# Questions and answers on an antibody Fv against a MutS-like N-terminal domain

The target is the DNA mismatch repair protein MutS-like N-terminal domain-containing protein from Chitinophagaceae.

Target sequence: MSELLKQYKAIKEKYMDAILLFRVGDFYESFDEDAKTVSRCAGIILNDAKRRHAIQYCASLPANTLDTVLRKLVNAGYRVAICEQLEDPKSTKGLARRGVTGLLKPS

Starting design, VH and VL, each numbered straight along its chain: VH: EVQLVESGGGLVKPGGSLRLSCAASGYTLSIYFMHWVRQAPGKGLEWIGYIFANLDYAHYNEKFKTRFTISVDKAKNSAYLQMNSLRAEDTAVYYCTRLLFVIRGFDYWGQGTLVTVSS VL: DIQMTQSPSSLSASVGDRVTITCRASEDIDDLLAWYQQKPGKVPKLLIYDADSLDTGVPSRFSGTGSGTDYTLTISSLQPEDVATYFCQQYYSSPYTFGQGTKLEIK

Co-folded model of the target and the binder:
Amino acid sequence: MSELLKQYKAIKEKYMDAILLFRVGDFYESFDEDAKTVSRCAGIILNDAKRRHAIQYCASLPANTLDTVLRKLVNAGYRVAICEQLEDPKSTKGLARRGVTGLLKPS
Amino acid sequence: EVQLVESGGGLVKPGGSLRLSCAASGYTLSIYFMHWVRQAPGKGLEWIGYIFANLDYAHYNEKFKTRFTISVDKAKNSAYLQMNSLRAEDTAVYYCTRLLFVIRGFDYWGQGTLVTVSS
Amino acid sequence: DIQMTQSPSSLSASVGDRVTITCRASEDIDDLLAWYQQKPGKVPKLLIYDADSLDTGVPSRFSGTGSGTDYTLTISSLQPEDVATYFCQQYYSSPYTFGQGTKLEIK
């Protein structure tokens, strides 16, 4: 999993001012401070990852619940970046497999 | 410390209904993705669905969606699998299991409860 | 649905042998793969998650490798207590499918 988390960190560096919802299969994941915010605002369990792969906390939501969780986060005044899995059949190792496709801002 | 205990299995005739229970201890069940998985005797494992009670959300394998319903009673810290219109091929050991988060797999399994559908 | 195909279906080996079991997904599952051990008459037990991460308390002779569609479980030195059926499972996309199992026996 270290490659997936390396991808997460590279993307998060570009969106430090937003909550990053990071698509992994059927779920969106959030980590560390983002996970704390998602947990508090949306009532999602904050899991202790025991600092595995340099992650302390995570919060997971089913992809089908995205709209509900987004409304709660944006209504609480947070910017939210939505990172989707991108199809790239020409990628040699799937290195460019995810990218932010949506950025929501509080009005 | 964490335990999942299934109950409610037994013998039922085709067309019948049965409700399985999964009692959780050592943690609060409603804040996790609680899954049901079954294993026919001498066969492989088959995923049925899950519930995440904190978002009032359940998701099903399409194969079971019309006959099976998953629910949670937060006060009893228990999950349930309601099975209707049972068939002989539903004979299996039914497990409840927990997903901590997507990158950890299914880390706790109950002991299972046997459902036998036979005339 | 993502098909998970294990190879071989059954295997006999001697104590001390290196054992390799493979699991092939019909689509890329982004390392969201687990290996389970089921001893006769017992419930499944998680061995490896995230393709290559050992669950707590699992002996170090077990290891997982792979990426994309091809994954491998290795037992470096087979022990008598490793007699079991081994299953892979993807949890990338529902339905979360299992391989058909590999029955491991001692010669």

Every structure and every binding outcome on this page comes from a computer model; none has been measured.

## 1. VL Asp50 to Ser and VL Ser94 to Gly

Q: For my report I need a short answer, if you would be so kind: what is the expected effect of VL Asp50 to Ser (CDR-L2) together with VL Ser94 to Gly (CDR-L3) on binding?

A: Expected to have no real effect, so the baseline stays as it is. Asp50 hydrogen-bonds to the backbone of the target's Met1; Ser50 keeps the contact but not the bond. Position 94 bonds to the target's Asp26 through its own backbone, and Gly94 still does. That bond probably survives because it needs no side chain.

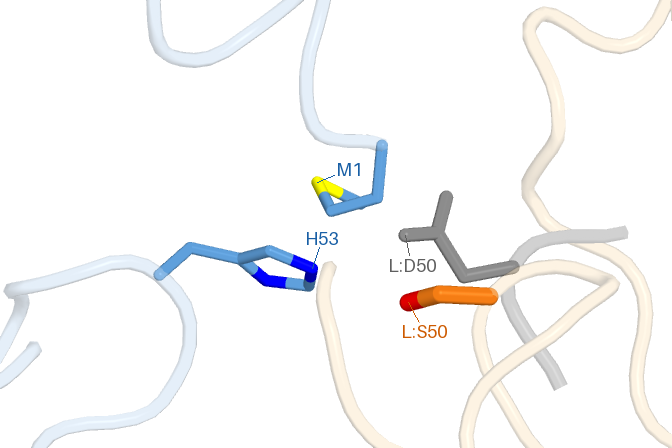
Close-up of VL Asp50 to Ser, old side chain gray and new one orange, with the target's Met1 and His53 in blue. In every panel, a dashed line is a polar contact in that particular model; the text follows the consensus of the predictions, so the two can differ.

## 2. VL Asp50 to Lys and VL Asp52 to Arg

Q: In which direction does the pair VL Asp50 to Lys and VL Asp52 to Arg, both in CDR-L2, push binding?

A: Downward, and by a large margin, in the prediction; the baseline is kept. In the baseline, Asp50 bonds to the backbone of the target's Met1, while Asp52 only grazes that residue. Both mutations replace an acid with a base, but the model finds no dependable placement for this candidate. There are therefore no new contacts to explain the drop, and the two mutations cannot be separated.

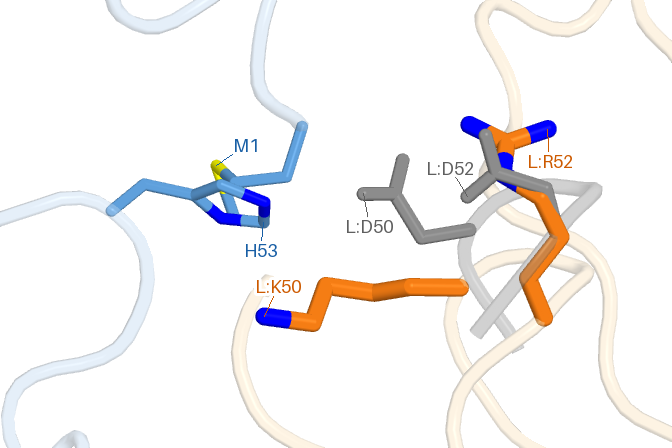
Close-up of VL Asp50 to Lys and Asp52 to Arg, with the target's Met1 and His53 drawn.

## 3. VL Tyr96 to Glu

Q: In the computational model, does VL Tyr96 to Glu, in CDR-L3, tighten or loosen the complex with the target?

A: It loosens the predicted complex greatly, and the baseline does not change. Tyr96 lies against the target's Asp26 and hydrogen-bonds to it. No reliable pose emerges with Glu96, so its contacts are unknown. A likely reason is charge: a glutamate here would face the like-charged Asp26.

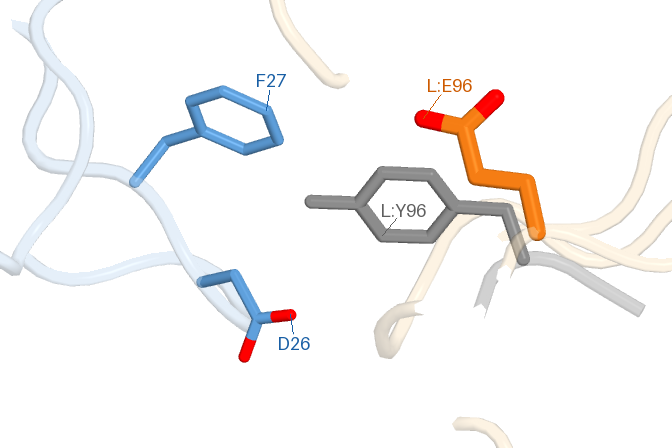
Close-up of VL Tyr96 to Glu, with the target's Asp26 and Phe27 drawn.

## 4. VL Tyr92 to Met

Q: What, in short, is the expected effect of VL Tyr92 to Met, in CDR-L3, on binding?

A: Expected to enhance binding, so this candidate becomes the baseline. Tyr92 touches the target's Gly25 and hydrogen-bonds to Asp26 and Gln85; Met92 keeps only the Gly25 contact. Elsewhere, VL Asp30 gains a bond to the backbone of the target's Ala96, while VH Ile31, Phe33 and Ile103 each lose a contact. With more contacts lost than gained, the contacts do not explain the predicted gain.

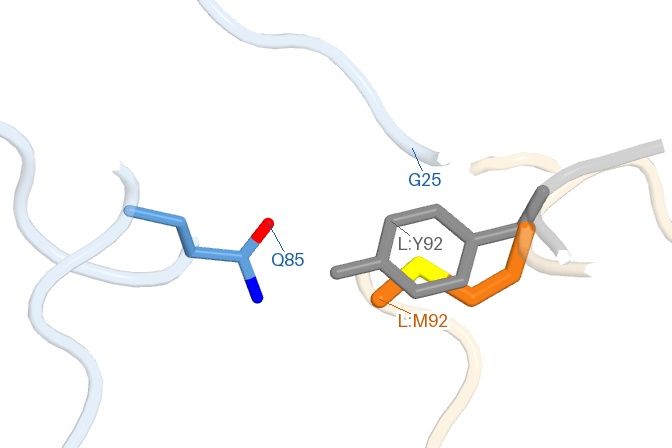
Close-up of VL Tyr92 to Met, with the target's Gly25 and Gln85 drawn.

## 5. VH Val102 to Pro and VL Met92 to Arg

Q: Which way does VH Val102 to Pro (CDR-H3) combined with VL Met92 to Arg (CDR-L3) push binding?

A: Strongly upward, by prediction, and both mutations enter the baseline. Val102 touches the target's Phe31 and Cys58; Pro102 reaches Ala49, Ile55 and Cys58. Arg92 makes only slight contact with Gly25, Asp26 and Gln85. VH Phe33 regains Pro62, VH Leu55 adds Thr68, and the backbone of VH Phe101 bonds to Asn47. The broader nonpolar contact of Pro102 may help, but the candidate does not show which mutation matters more.

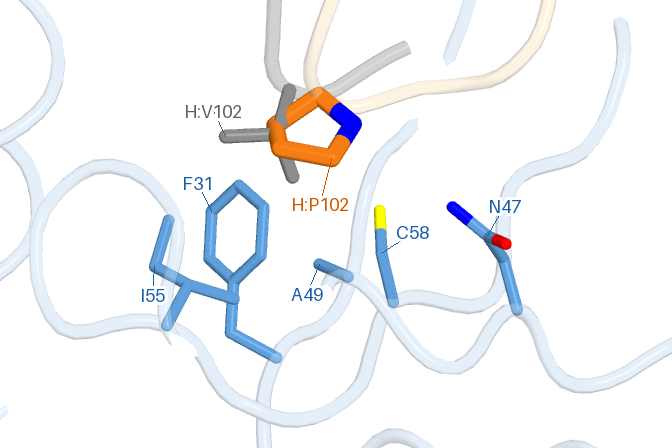
Close-up of VH Val102 to Pro, with the target's Phe31, Asn47, Ala49, Ile55 and Cys58 drawn.

## 6. VH Leu55 to Arg and VL Leu54 to Phe

Q: Does the model see VH Leu55 to Arg (CDR-H2) with VL Leu54 to Phe (CDR-L2) as tightening or loosening the complex?

A: As loosening it; predicted binding is worse and the baseline stands. Leu55 rests on the target's Thr65 and Thr68. Arg55 instead bonds to the backbone of Ala42 and comes close to Lys72, another positive charge, whose repulsion may cost more than the new bond returns. VL position 54 has no lasting contact with the target before or after, though its share in the result is untested.

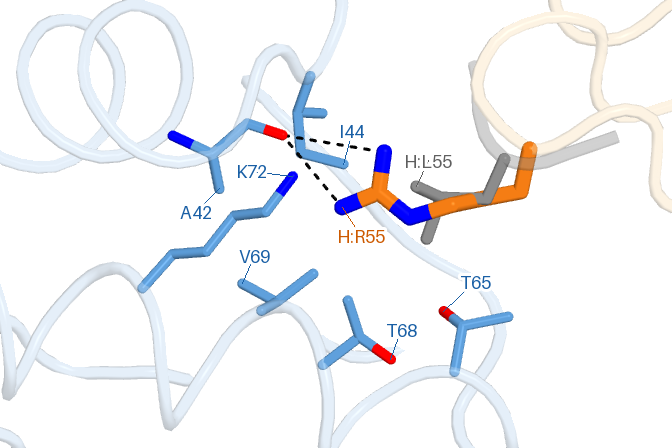
Close-up of VH Leu55 to Arg, with the target's Ala42, Ile44, Thr65, Thr68, Val69 and Lys72 drawn.

## 7. VH Ile31 to Glu

Q: Briefly, what effect is VH Ile31 to Glu, in CDR-H1, expected to have on binding?

A: Expected to diminish binding, so the baseline keeps Ile31. In the baseline that side chain has no stable contact with the target. Glu31 does gain one, against Ile45, but a charged group gains little from a greasy neighbor, which may be why the contact does not help. VH Phe52 also loses Leu61, and VH Leu55 loses Thr68.

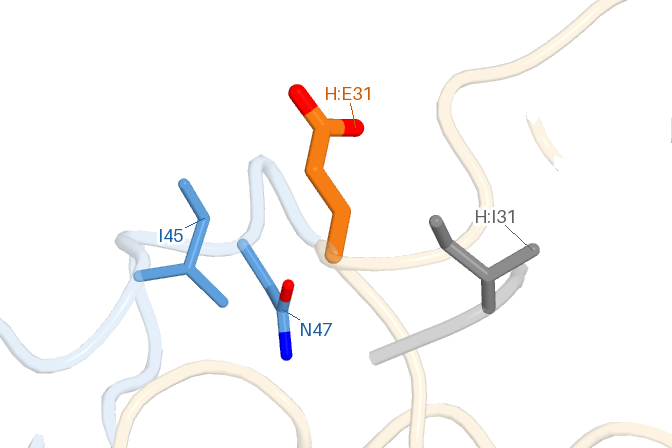
Close-up of VH Ile31 to Glu, the old binder laid onto the new pose, with the target's Ile45 and Asn47 drawn.

## 8. VH Leu99 to Arg and VH Phe101 to Pro

Q: In what direction do VH Leu99 to Arg and VH Phe101 to Pro, both in CDR-H3, push binding?

A: Upward, in the prediction, and the baseline now carries both. Position 99 makes only slight contact with the target's Phe27, as Leu or as Arg. Phe101 touches Phe27, Glu29 and Ser60; Pro101 gives up Phe27, keeps the other two and adds Cys58. Its backbone bond to Asn47 remains. These small changes do not clearly account for the gain, and neither mutation can claim it alone.

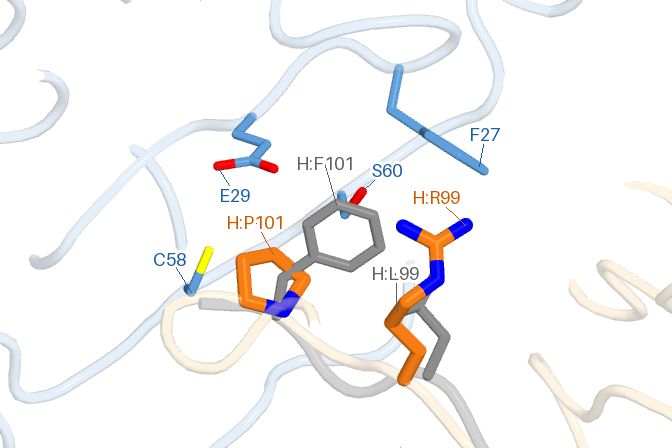
Close-up of VH Phe101 to Pro and Leu99 to Arg, with the target's Phe27, Glu29, Cys58 and Ser60 drawn.

## 9. VL Asp31 to Val

Q: In the computational model, does VL Asp31 to Val, in CDR-L1, tighten or loosen the complex with the target?

A: Neither, to any real degree: predicted binding is about the same, and the baseline keeps Asp31. Asp31 sits against the target's Leu95, and Val31 only brushes it. The contact probably contributes little, since weakening it costs nothing visible.

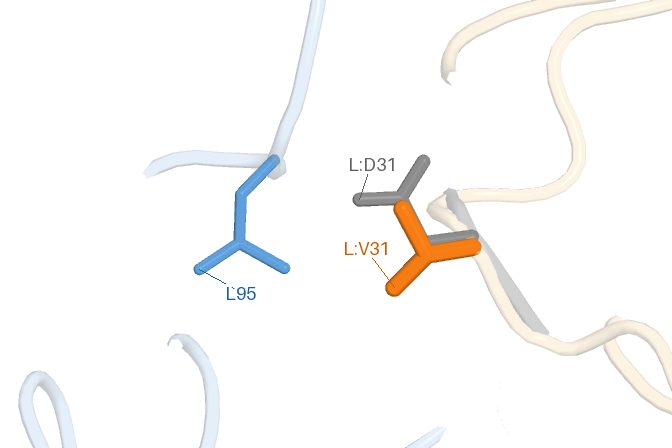
Close-up of VL Asp31 to Val, with the target's Leu95 drawn.

## 10. VH Phe52 to Trp and VH Leu100 to Glu

Q: A short answer, please: what is the expected effect on binding of VH Phe52 to Trp (CDR-H2) plus VH Leu100 to Glu (CDR-H3)?

A: Expected to diminish binding; the baseline is unchanged. Trp52 keeps all of Phe52's contacts, with the target's Ile44, Leu61 and Pro62. Leu100 lies against Ile45 and Asn47, whereas Glu100 has only faint contact with Asp48 and Arg52. Losing that greasy contact may hurt, even though VH Arg99 gains a salt bridge with Glu29. The pair leaves Trp52's own effect open.

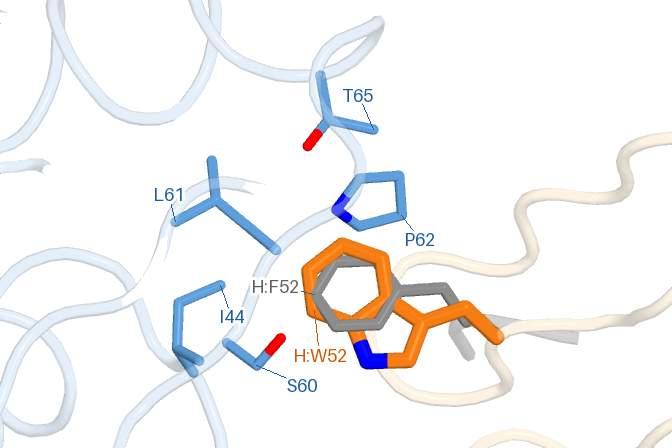
Close-up of VH Phe52 to Trp, with the target's Ile44, Ser60, Leu61, Pro62 and Thr65 drawn.

## 11. VH Phe52 to Trp and VH Asn54 to Gln

Q: Which way do VH Phe52 to Trp and VH Asn54 to Gln, both in CDR-H2, push binding?

A: Downward, the model predicts, so neither is carried forward. Trp52 again matches Phe52's contacts. Asn54 hydrogen-bonds to the backbone of the target's Gly43 and Ile45; Gln54 has no such bonds and merely touches Ile45. The lost bonds are a plausible cause, but Trp52 could share the blame.

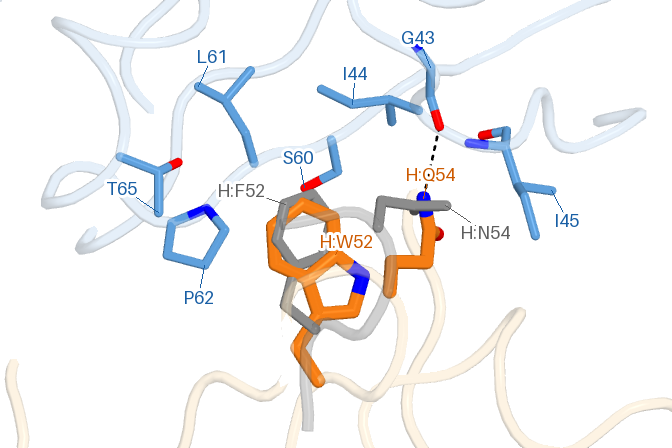
Close-up of VH Phe52 to Trp and Asn54 to Gln, with the target's Gly43, Ile44, Ile45, Ser60, Leu61, Pro62 and Thr65 drawn.

## 12. VL Asp55 to Glu and VL Tyr96 to Arg

Q: Do VL Asp55 to Glu (CDR-L2) and VL Tyr96 to Arg (CDR-L3) tighten or loosen the modelled complex?

A: They loosen it greatly in the prediction, and the baseline stays. Glu55 preserves the salt bridge that Asp55 makes with the target's Arg52. Arg96, however, loses Tyr96's contact and hydrogen bond with Asp26 and only skims Phe27. The loss of those Asp26 contacts is the likelier cause, though the candidate does not isolate it.

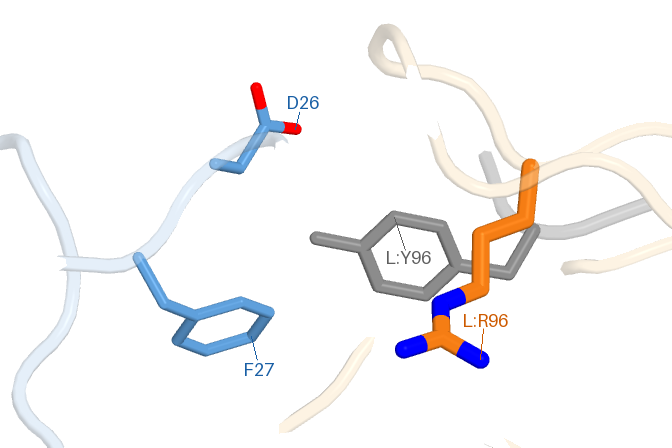
Close-up of VL Tyr96 to Arg, with the target's Asp26 and Phe27 drawn.

## 13. VH Phe33 to Tyr

Q: For a brief report, what is the expected effect of VH Phe33 to Tyr, in CDR-H1, on binding?

A: Expected to have no real effect, and the baseline keeps Phe33. Both rings touch the target's Phe27 and Ser60, and Tyr33 adds a hydrogen bond to Ser60. The cost of burying a polar hydroxyl may cancel what that bond brings.

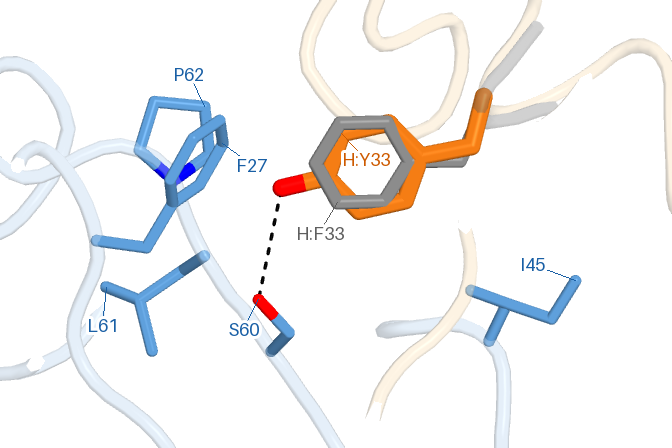
Close-up of VH Phe33 to Tyr, with the target's Phe27, Ile45, Ser60, Leu61 and Pro62 drawn.

## 14. VH Ser30 to Ile and VH Phe33 to Tyr

Q: In which direction do VH Ser30 to Ile and VH Phe33 to Tyr, both in CDR-H1, push binding?

A: Nowhere much; predicted binding stays about level, and so does the baseline. Position 30 has only a slight contact with the target's Ile45, as Ser or as Ile. Tyr33 bonds to Ser60 and also touches Ile45 and Pro62. Against that, VL Tyr49 loses its bond to His53, and VH Arg98 comes near the like-charged Arg52, which may offset the gains.

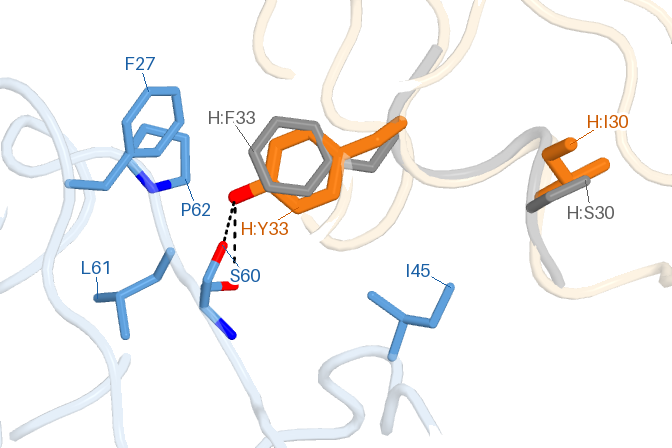
Close-up of VH Phe33 to Tyr and Ser30 to Ile, with the target's Phe27, Ile45, Ser60, Leu61 and Pro62 drawn.

## 15. VH Phe33 to Asn and VL Ser94 to Asn

Q: Does the model find that VH Phe33 to Asn (CDR-H1) with VL Ser94 to Asn (CDR-L3) tightens or loosens the complex?

A: It loosens the complex greatly, by prediction, and the baseline is retained. Phe33 lies on the target's Phe27 and Ser60; the small, polar Asn33 leaves both and just grazes Ile45. Asn94 keeps the backbone bond to Asp26. Losing the aromatic ring is therefore the likelier cause, but not a proven one.

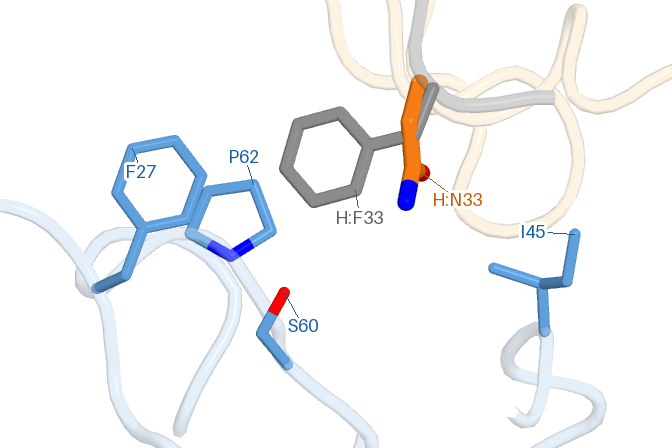
Close-up of VH Phe33 to Asn, with the target's Phe27, Ile45, Ser60 and Pro62 drawn.

## 16. VH Leu29 to Asp and VH Tyr50 to Met

Q: In short, what is the expected effect of VH Leu29 to Asp (CDR-H1) and VH Tyr50 to Met (CDR-H2) on binding?

A: Expected to diminish binding, leaving the baseline in place. Leu29 sits on the target's Ile45, which Asp29 scarcely meets. Tyr50 spans Phe27 and Pro62, while Met50 holds only Phe27. Both mutations thin out nonpolar contact, which may explain the loss, but their shares are unknown.

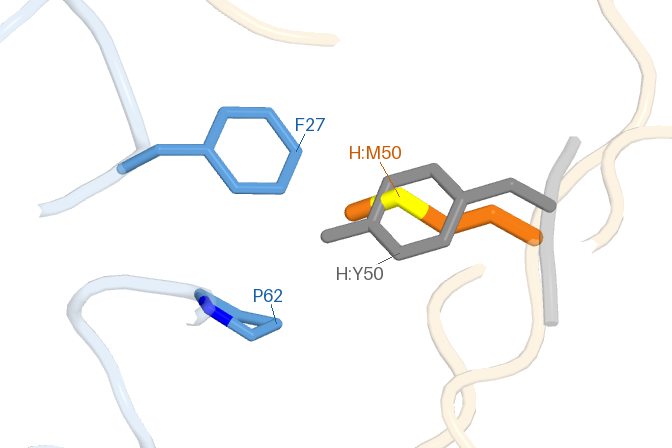
Close-up of VH Tyr50 to Met, with the target's Phe27 and Pro62 drawn.

## 17. VH Tyr50 to Arg and VH Tyr57 to Phe

Q: Which way do VH Tyr50 to Arg and VH Tyr57 to Phe, both in CDR-H2, push binding?

A: Far downward, in the prediction, so the baseline keeps both tyrosines. Arg50 retains the target's Phe27 but loses Pro62. Phe57 retains Asn64 but loses Pro62, Thr65 and the hydrogen bond to Asn64, as expected when the hydroxyl is removed. The whole binder also shifts, so the damage cannot be pinned on either mutation.

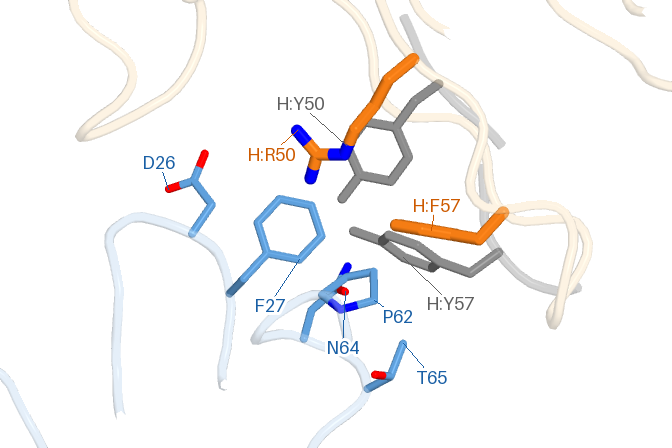
Close-up of VH Tyr57 to Phe and Tyr50 to Arg, with the target's Asp26, Phe27, Pro62, Asn64 and Thr65 drawn.

## The best design and its lessons

Q: Which candidate is predicted to be best overall?

A: Candidate 8, predicted to bind far better than the starting design. It carries VH Leu99 to Arg, Phe101 to Pro and Val102 to Pro, and VL Tyr92 to Arg, reached by way of Met.

Best design, VH and VL: VH: EVQLVESGGGLVKPGGSLRLSCAASGYTLSIYFMHWVRQAPGKGLEWIGYIFANLDYAHYNEKFKTRFTISVDKAKNSAYLQMNSLRAEDTAVYYCTRRLPPIRGFDYWGQGTLVTVSS VL: DIQMTQSPSSLSASVGDRVTITCRASEDIDDLLAWYQQKPGKVPKLLIYDADSLDTGVPSRFSGTGSGTDYTLTISSLQPEDVATYFCQQYRSSPYTFGQGTKLEIK

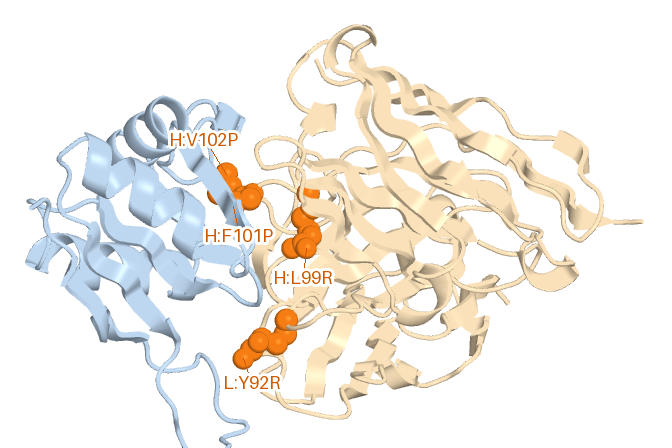
The whole final complex, target pale blue and binder pale orange, with the side chains that differ from the start as orange spheres.

Q: What does this target want from a binder?

A: The predictions favor a largely nonpolar VH surface over the target's Phe27, Ile44, Ile45 and Pro62. VH position 33 wants an aromatic ring, Phe or Tyr alike. Tyr suits position 50, and Leu suits 29, 55 and 100; the polar or charged replacements tried there all came in losing pairs, so the individual costs are uncertain. Glu at VH 31 is disfavored on its own evidence.

Polar groups count where they meet a partner. Asn at VH 54 bonds to the backbone of Gly43 and Ile45, and Tyr at VH 57 bonds to Asn64; both look worth keeping. Trp at VH 52 keeps Phe's contacts but appeared only in losing pairs, so Phe is the safer choice.

On VL, Tyr96 beside Asp26 is the clearest position to preserve: Glu alone is predicted to be far worse, and so is Arg in a pair. An acid at VL 55 can pair with Arg52. VL 31 tolerates Val, and VL 50 seems to tolerate Ser, but Lys at 50 with Arg at 52 is best avoided.

The predictions also favor prolines at VH 101 and 102, and replacing Tyr at VL 92. Met there helps alone; Arg is supported only in combination.